Designing a small helical binder for a Variovorax protein

A phenylalanine sits partway along the first helix of this target, its flat, greasy ring flanked by glutamines and alanines. The target is a nuclear transport factor 2 family protein from Variovorax, possibly one domain of it, and the binder is a helical miniprotein of 63 residues.

Target sequence: MTSTSNDDLLAQVVFASTQAGEQIMRRDGTLPPLGIAFLGEAANFQVLNPLEEDGAKDLGGERLQERVHERLCAIAQQRDDVLAVSTVLYKRERGRIYVQVELPDEVLRPLAFAVARVNGVWTVSDSWMPLHHFVAAPVFAR

Starting binder: MSKVEKIIKELIELMDILEKKGYSAYQILKILFSIVFDFNEPDDPKGAIYLIFHVFNLYREMK

This is the structural model for those sequences.
Amino acid sequence: MTSTSNDDLLAQVVFASTQAGEQIMRRDGTLPPLGIAFLGEAANFQVLNPLEEDGAKDLGGERLQERVHERLCAIAQQRDDVLAVSTVLYKRERGRIYVQVELPDEVLRPLAFAVARVNGVWTVSDSWMPLHHFVAAPVFAR
Amino acid sequence: MSKVEKIIKELIELMDILEKKGYSAYQILKILFSIVFDFNEPDDPKGAIYLIFHVFNLYREMK
């Protein structure tokens, strides 16, 4: 059996992250912190949007990100089939979406994607730059 | 062959062409998504993502 490499899994996690971010940006004109969990077999993922929770609309960005982190940690503690998680953050002042992917044994360097309106449509760049600092706390216990 | 099976076969052939041209895995996923999502109406993006992940992983297993 040729198993999916970590690079293939990473590409899928990053793609799901940027697409979820892009679609929410297109729908809402902005993006709250998001969590994404890849579960069991490849192609099974869950998007955690904290604004879909009761009372969340009154929370600031730091509290929303804390809620995302709490939900990801709960998922990782309650299940033993979490392949990867990501945190997706929109930095309006920089015109960037940051994606921080974490595997069970490693927190990966975040990637920064440019995001802007192209012909009136929010579009996330298909190229990225790595960040030298982490933007979210670790999810998996080690 | 069903309509879905023909689409999967055509997407696999496209992936092979793109990989040989040096596109990264991320770029291939983006191109496949734009074909599947935009061509088939944009009201099920999660379903489109599941399809392209299935095709991508199938292609990688064939190699």
């Amino acid at each position: 059996m040729t198993s999916t490499s970590n690079d293939d899994l990473l590409a899928q996690v990053v793609f799901a992250s940027t697409q979820a971010g892009e679609q929410i940006m297109r729908r809402d004109g902005t993006l709250p912190p998001l969590g994404i969990a890849f579960l069991g077999e490849a192609a099974n993922f869950q998007v955690l949007n904290p604004l879909e929770e009761d009372g969340a609309k009154d929370l600031g960005g730091e509290r929303l990100q804390e809620r995302v982190h709490e939900r990801l940690c709960a998922i990782a503690q309650q299940r033993d089939d979490v392949l990867a998680v990501s945190t997706v953050l929109y930095k309006r002042e920089r015109g960037r979406i940051y994606v921080q992917v974490e595997l069970p044994d490693e927190v990966l360097r975040p990637l920064a994607f440019a995001v802007a309106r192209v012909n009136g449509v929010w579009t996330v760049s298909d190229s990225w730059m790595p960040l030298h600092h982490f933007v979210a706390a670790p999810v998996f216990a080690r | 062959m069903s309509k879905v099976e023909k689409i999967i076969k055509e997407l696999i052939e496209l992936m092979d062409i793109l990989e040989k041209k040096g596109y990264s895995a991320y770029q291939i996923l983006k191109i496949l998504f734009s074909i599947v999502f935009d061509f088939n109406e944009p009201d099920d993006p999660k379903g489109a993502i599941y399809l392209i992940f299935h095709v991508f992983n199938l292609y990688r297993e064939m190699k």

All the structures and outcomes here come from computation, and none has been measured.

That ring is the target's Phe15. At the start, the binder meets it with Tyr26, Leu29, Lys30 and Phe33 from its second helix, and Ile52 and Phe53 from its third. The third helix also reaches the target's Asp8 and Gln12 in one direction and Ala43 and Phe45 in the other. Each round makes one or more changes to the parent, the best design so far, and is judged against it.

Round 1. F53Y is predicted to be deleterious. The binder's Phe53 lies among the target's Gln12, Phe15, Ala16, Phe38, Ala43 and Phe45. Tyrosine makes hydrogen bonds to the backbone of Gln12 and Ala16 and touches Ala42, but leaves Phe38 and Phe45. Burying a hydroxyl in this largely nonpolar pocket probably costs more than the new bonds repay. Phe53 stays.

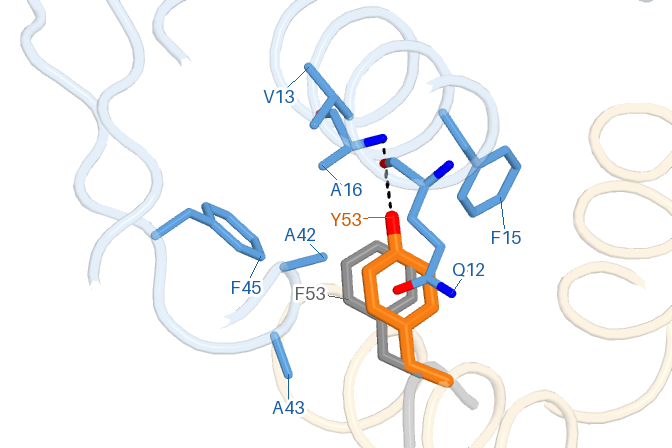
F53Y near the target's Gln12, Phe15, Ala16 and Phe45, with the old side chain in gray, the new one in orange and target residues in blue. Throughout, dashed lines are the polar contacts of just the one model drawn; some don't hold up in repeat predictions, and the text doesn't count them.

Round 2. With L29F/Y50K/F56M, the modelled interaction gets much weaker. In the parent, Leu29 rests against the target's Ala11, Gln12 and Phe15, Tyr50 against Ala43 and Phe45, and Phe56 against Asp8 and Gln12. The variant cannot be placed reliably on the target. Crowding at position 29 or the loss of either ring could be responsible, and all three changes are dropped.

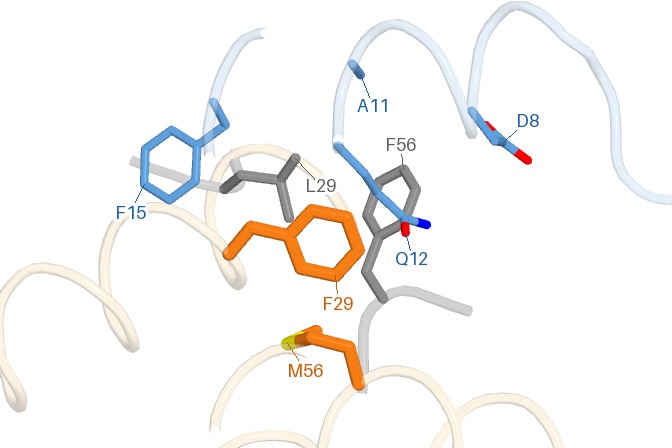
L29F and F56M beside the target's Asp8, Ala11, Gln12 and Phe15.

Round 3. H54K is expected to enhance affinity. His54, on the binder's third helix, has no lasting contact with the target, whereas lysine forms a salt bridge with Glu41 in a target loop. Its longer reach and dependable positive charge plausibly explain the gain. The binder's Phe53 also trades contact with the target's Phe38 and Phe45 for Ala42. This design becomes the parent.

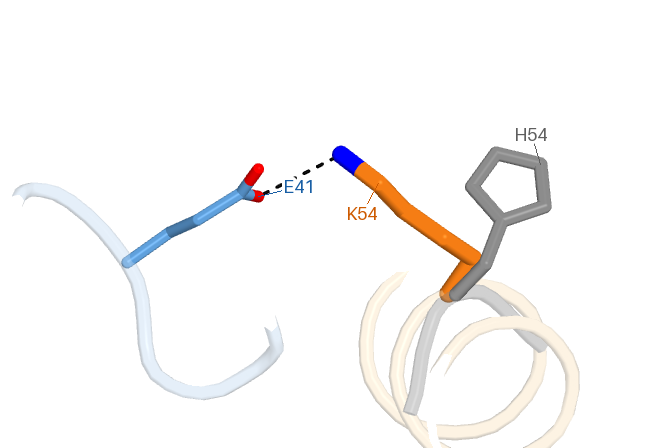
H54K and the target's Glu41.

Round 4. The predicted effect of F37Y/I52A/N57Q is neutral. The binder's Phe37 only grazes the target's Gln23, and tyrosine finds no regular partner. Position 52 has no persistent contact before or after, while Gln57 keeps the hydrogen bond that Asn57 makes to the target's Gln12. The binder's Ile49 adds contact with Gln19, but the interface is otherwise much the same, and the parent is kept.

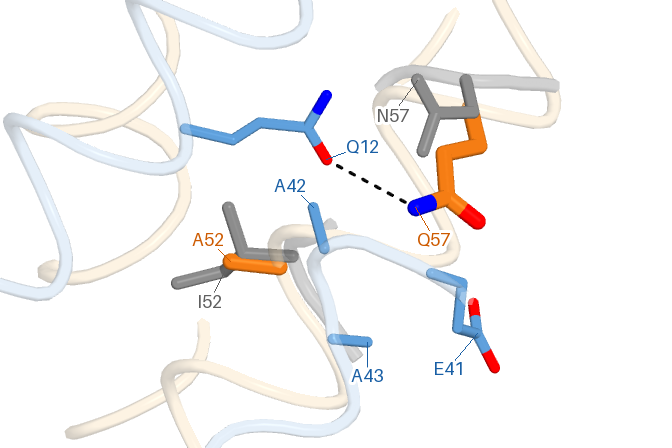
N57Q and I52A with the target's Gln12, Glu41, Ala42 and Ala43.

Round 5. L29M is expected to reduce affinity. Methionine touches the same target residues as leucine: Ala11, Gln12 and Phe15. Elsewhere, the binder's Lys30 gains a salt bridge with the target's Glu22, while Lys54 loses its bridge to Glu41. That exchange may matter, but the contacts offer no clear explanation. This parent keeps Leu29.

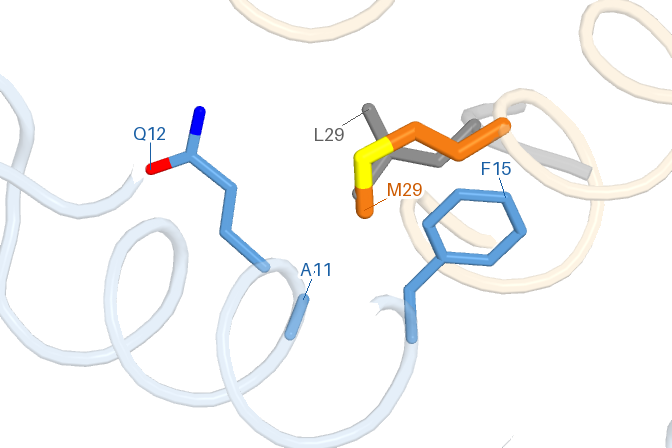
L29M next to the target's Ala11, Gln12 and Phe15.

Round 6. I49D has a large negative predicted effect. Ile49, on the binder's third helix, leans on the target's Phe45, and with aspartate there no trustworthy complex emerges. The likely reason is that a short, charged side chain gives up hydrophobic contact and is also costly to take out of water. The isoleucine is retained.

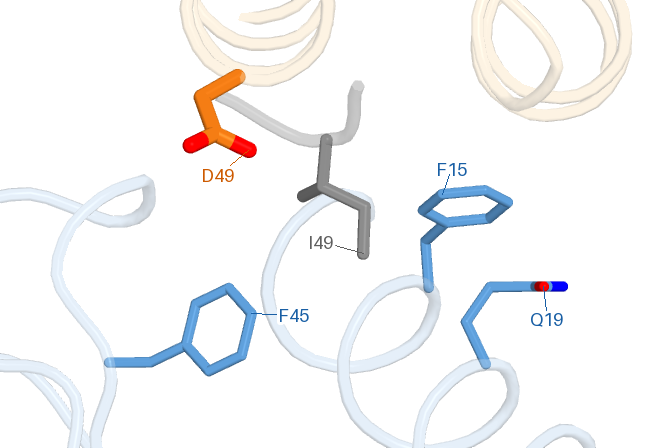
I49D laid onto the parent's pose, near the target's Phe15, Gln19 and Phe45.

Round 7. Y26A is predicted to be strongly deleterious. The binder's Tyr26 spreads across the target's Val14, Phe15, Phe113 and Trp128 and makes a hydrogen bond to Thr18. The alanine variant has no well-defined position on the target, perhaps because a lone methyl group covers too little of this nonpolar patch. The change is discarded.

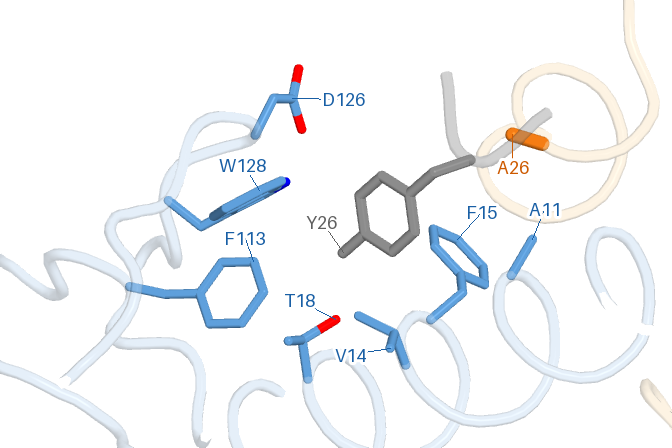
Y26A with the target's Val14, Phe15, Thr18, Phe113 and Trp128.

Round 8. With L29M/F53L/F56W, the modelled interaction gets stronger. The binder's Met29 keeps leucine's partners. Leu53 holds on to the target's Gln12, Phe15 and Ala43 and exchanges Ala16 and Ala42 for Phe38 and Phe45. Trp56 still lies against Gln12, and its ring NH allows a hydrogen bond to Asp8 that phenylalanine cannot make.

The effects spread along the binder: Tyr26 settles against the target's Thr18, and Lys30 gains a hydrogen bond to Gln19 and a salt bridge with Glu22, while Lys54 lets go of Glu41 and Arg60 of Asp8. Since L29M alone is unfavorable in round 5, the benefit may come from the other changes or from the combination. All three pass into the new parent.

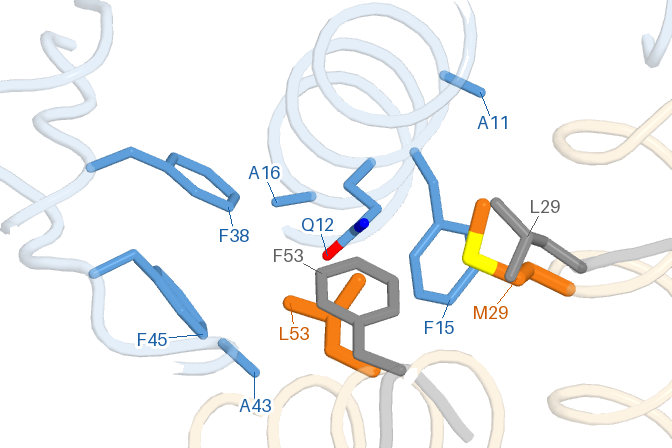
F53L and L29M among the target's Ala11, Gln12, Phe15, Phe38, Ala43 and Phe45.

Round 9. For N57R, the predicted effect is negative. The binder's Asn57 makes a hydrogen bond to the target's Gln12. Arginine gives this up and merely brushes Glu41 and Ala43, forming no salt bridge despite its charge. A new hydrogen bond from the binder's Tyr26 to the backbone of the target's Ser125 apparently does not compensate. An amide seems better suited to Gln12, and arginine is not adopted.

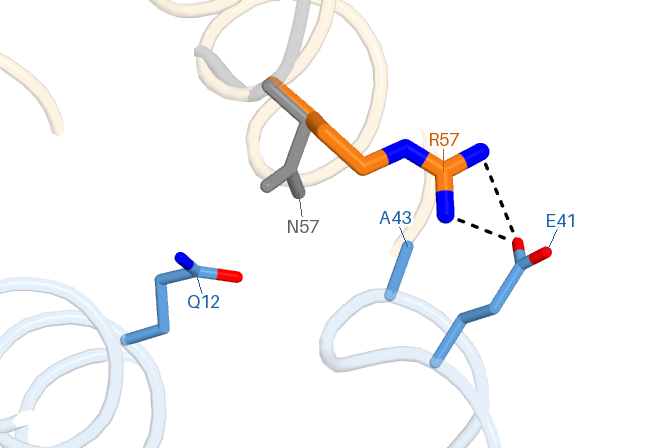
N57R near the target's Gln12, Glu41 and Ala43.

Round 10. Y50F is predicted to be neutral. In this parent, Tyr50 touches the target's Ala43, and phenylalanine touches both Ala43 and Phe45. The hydroxyl appears dispensable, but the extra contact brings no clear gain, so Tyr50 remains.

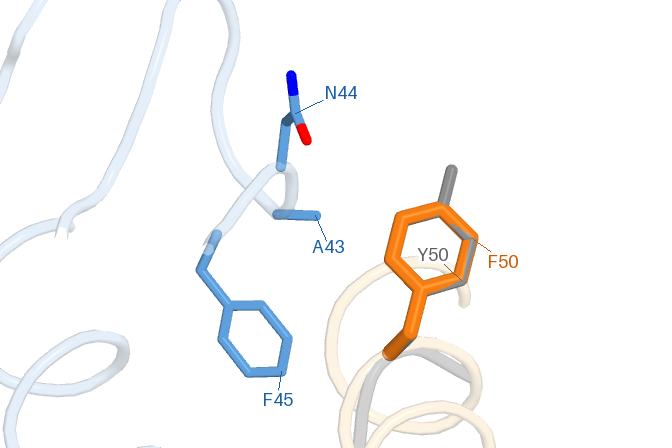
Y50F alongside the target's Ala43, Asn44 and Phe45.

Round 11. Y26V is expected to leave affinity about the same. The binder's Tyr26 now contacts the target's Val14, Phe15, Thr18, Phe113 and Asp126, with a hydrogen bond to Thr18. Valine reaches only Ala11 and Val14, and the binder's Lys30 loses its bridge to Glu22. The contacts do not explain why this costs so little. Valine may supply just enough nonpolar bulk where alanine does not, though the two are tested in different parents. Tyr26 is kept.

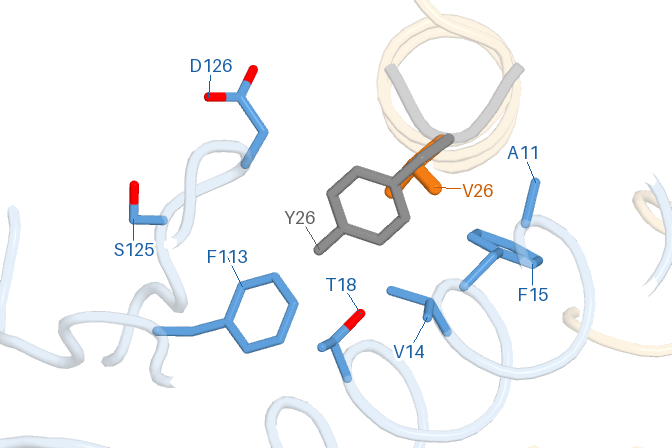
Y26V with the target's Ala11, Val14, Phe15, Thr18 and Phe113.

Round 12. E19D makes no real difference to the modelled interaction. This position on the binder's first helix has no sustained contact with the target as either acid, and the charge is preserved. The binder's Tyr26 loses its packing against the target's Thr18 at no evident cost. The parent stands.

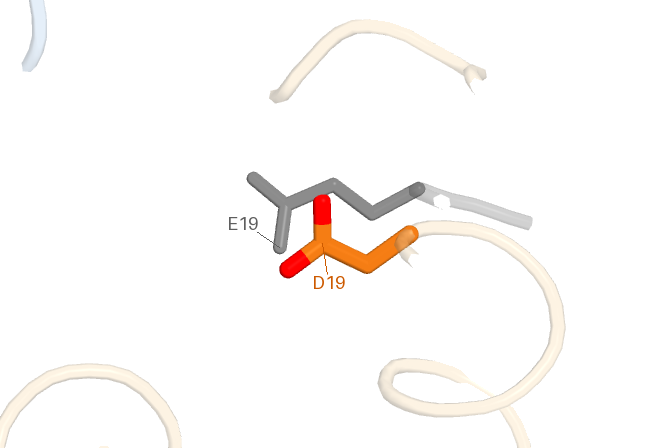
E19D, with no target residue close enough to be drawn.

Round 13. Q27N has a neutral predicted effect. On the binder's second helix, both amides only skim the target's Asp126, so shortening the side chain probably gives up very little. Gln27 stays.

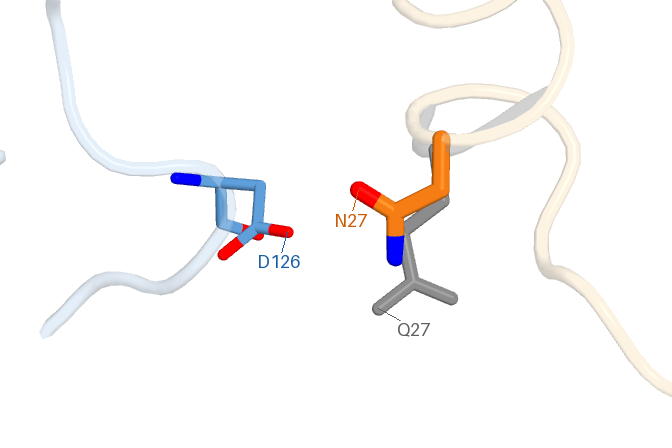
Q27N and the target's Asp126.

Round 14. With F33N, predicted affinity holds roughly steady. The binder's Phe33 lies against the target's Phe15, Gln19 and Gln23. Asparagine keeps Phe15, leaves Gln23 and makes a hydrogen bond to Gln19. Meanwhile the binder's Lys54 regains Glu41, Lys30 loses Gln19 and Glu22, and Leu53 loses Phe38. These exchanges may cancel out in a region polar enough to suit either a ring or an amide. The change is not carried forward.

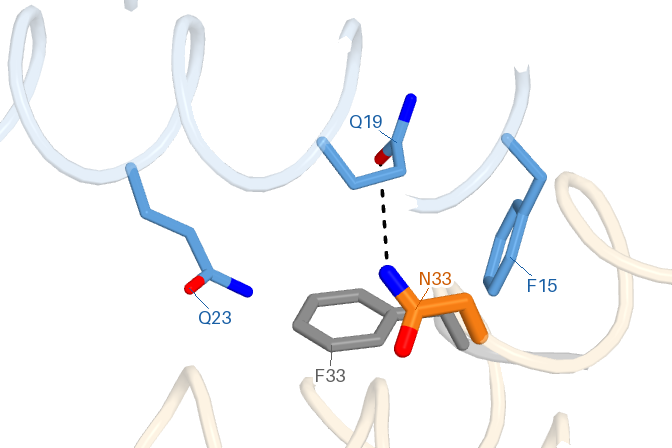
F33N beside the target's Phe15, Gln19 and Gln23.

Round 15. K3R/Y26V/N40K is expected to reduce affinity sharply. Neither Lys3, in the binder's first helix, nor Asn40, in a binder loop, has a stable contact with the target, yet the variant yields no dependable binding arrangement. Y26V alone is neutral in this same parent, which points to the other changes or to their combination with the smaller side chain at position 26. The contacts cannot say which, and the set is dropped.

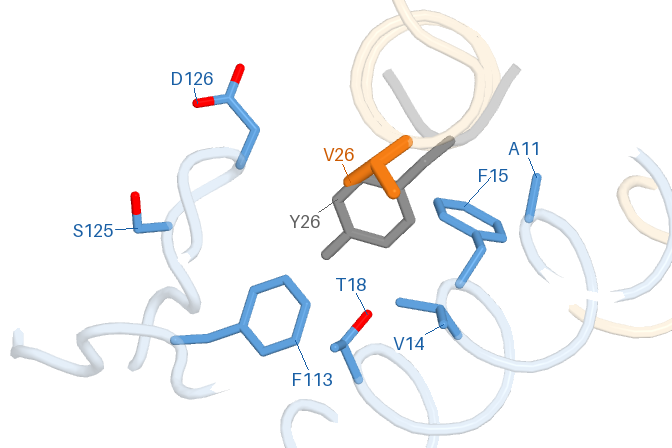
Y26V near the target's Val14, Phe15, Thr18, Phe113 and Asp126.

Round 16. N57Q is predicted to be beneficial. Like asparagine, the binder's Gln57 makes a hydrogen bond to the target's Gln12, but it adds another to Glu41. The binder's Lys54 also recovers its salt bridge with Glu41, while Leu53 slips away from Phe38. The extra methylene seems to let the amide span the target's helix and loop. In the neutral round 4, with a different parent and accompanying changes, Gln57 bonds only to Gln12, so context probably matters. This is the new parent.

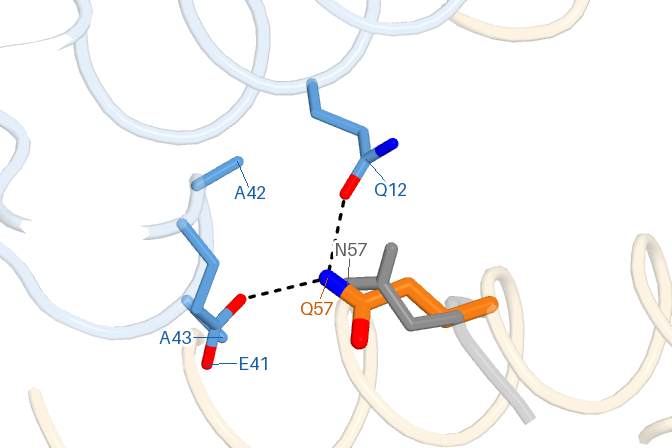
N57Q with the target's Gln12, Glu41, Ala42 and Ala43.

Round 17. The modelled interaction gets far weaker with F33T/L53Y/W56L. In the parent, Phe33 covers the target's Phe15, Gln19 and Gln23, Leu53 sits among Gln12, Phe15, Ala43 and Phe45, and Trp56 bonds to Asp8. The variant cannot be positioned with any certainty. Tyrosine at 53 is a suspect after round 1, and leucine at 56 cannot donate a side-chain hydrogen bond, but no change is isolated here. None is kept.

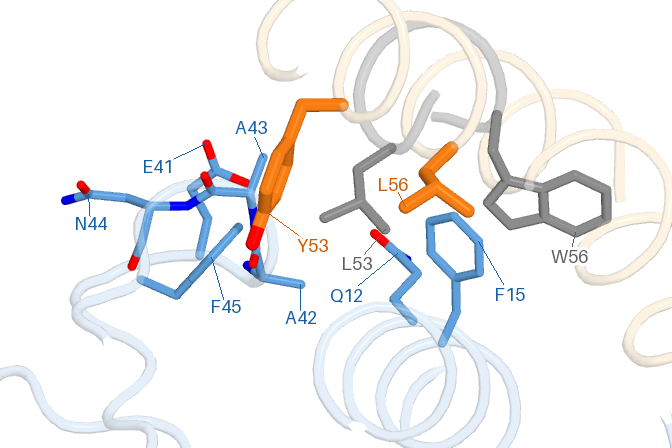
L53Y and W56L laid onto the parent's pose, near the target's Gln12, Phe15, Ala43 and Phe45.

Round 18. Y26V/K46F/I52V comes out neutral in the predictions. The binder's Val26 again reaches only the target's Ala11 and Val14, and Lys30 again loses Glu22. Phe46 gives up lysine's hydrogen bond to the backbone of the target's Phe45 but keeps touching that residue and adds Ala20, Ile24 and Val47. Val52 contacts Phe15 just as isoleucine does. The broader packing at position 46 brings no net gain in this company, and the parent is unchanged.

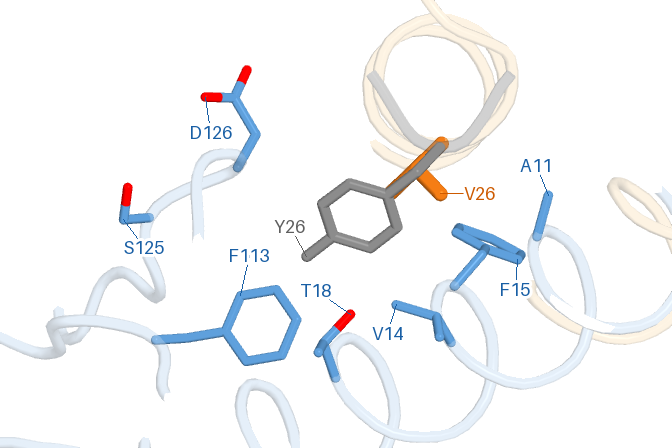
Y26V among the target's Ala11, Val14, Phe15, Thr18 and Phe113.

The best design overall is the one from round 16, carrying L29M/F53L/H54K/F56W/N57Q. It is predicted to bind far better than the starting design, and its interface is modelled with confidence.

Final binder: MSKVEKIIKELIELMDILEKKGYSAYQIMKILFSIVFDFNEPDDPKGAIYLILKVWQLYREMK

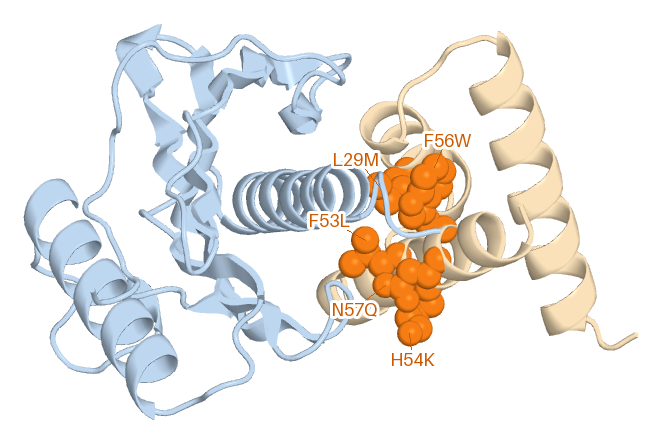
The whole final complex, with the target in pale blue, the binder in pale orange and side chains that differ from the start as orange spheres.

For this target, the predictions favor a nonpolar center around its Phe15 and Phe45, supplied in the final binder by Tyr26, Met29, Phe33, Ile49, Ile52 and Leu53. Position 49 suits isoleucine, and position 53 suits leucine or phenylalanine. Position 26 appears to need some hydrophobic bulk, though valine can serve, and methionine at 29 is supported only together with Leu53 and Trp56. There is latitude at 33, which accepts asparagine, and at 50, which accepts either tyrosine or phenylalanine.

Around that center, the predictions favor polar side chains long enough to reach a partner: lysine at binder position 54 for the target's Glu41, and glutamine at 57 for both Gln12 and Glu41. Tryptophan at 56 offers a hydrogen bond to the target's Asp8, although its own contribution is not isolated. The predictions argue against aspartate at 49, alanine at 26, tyrosine at 53 and arginine at 57, and against assuming that a change tolerated alone will still be tolerated alongside others.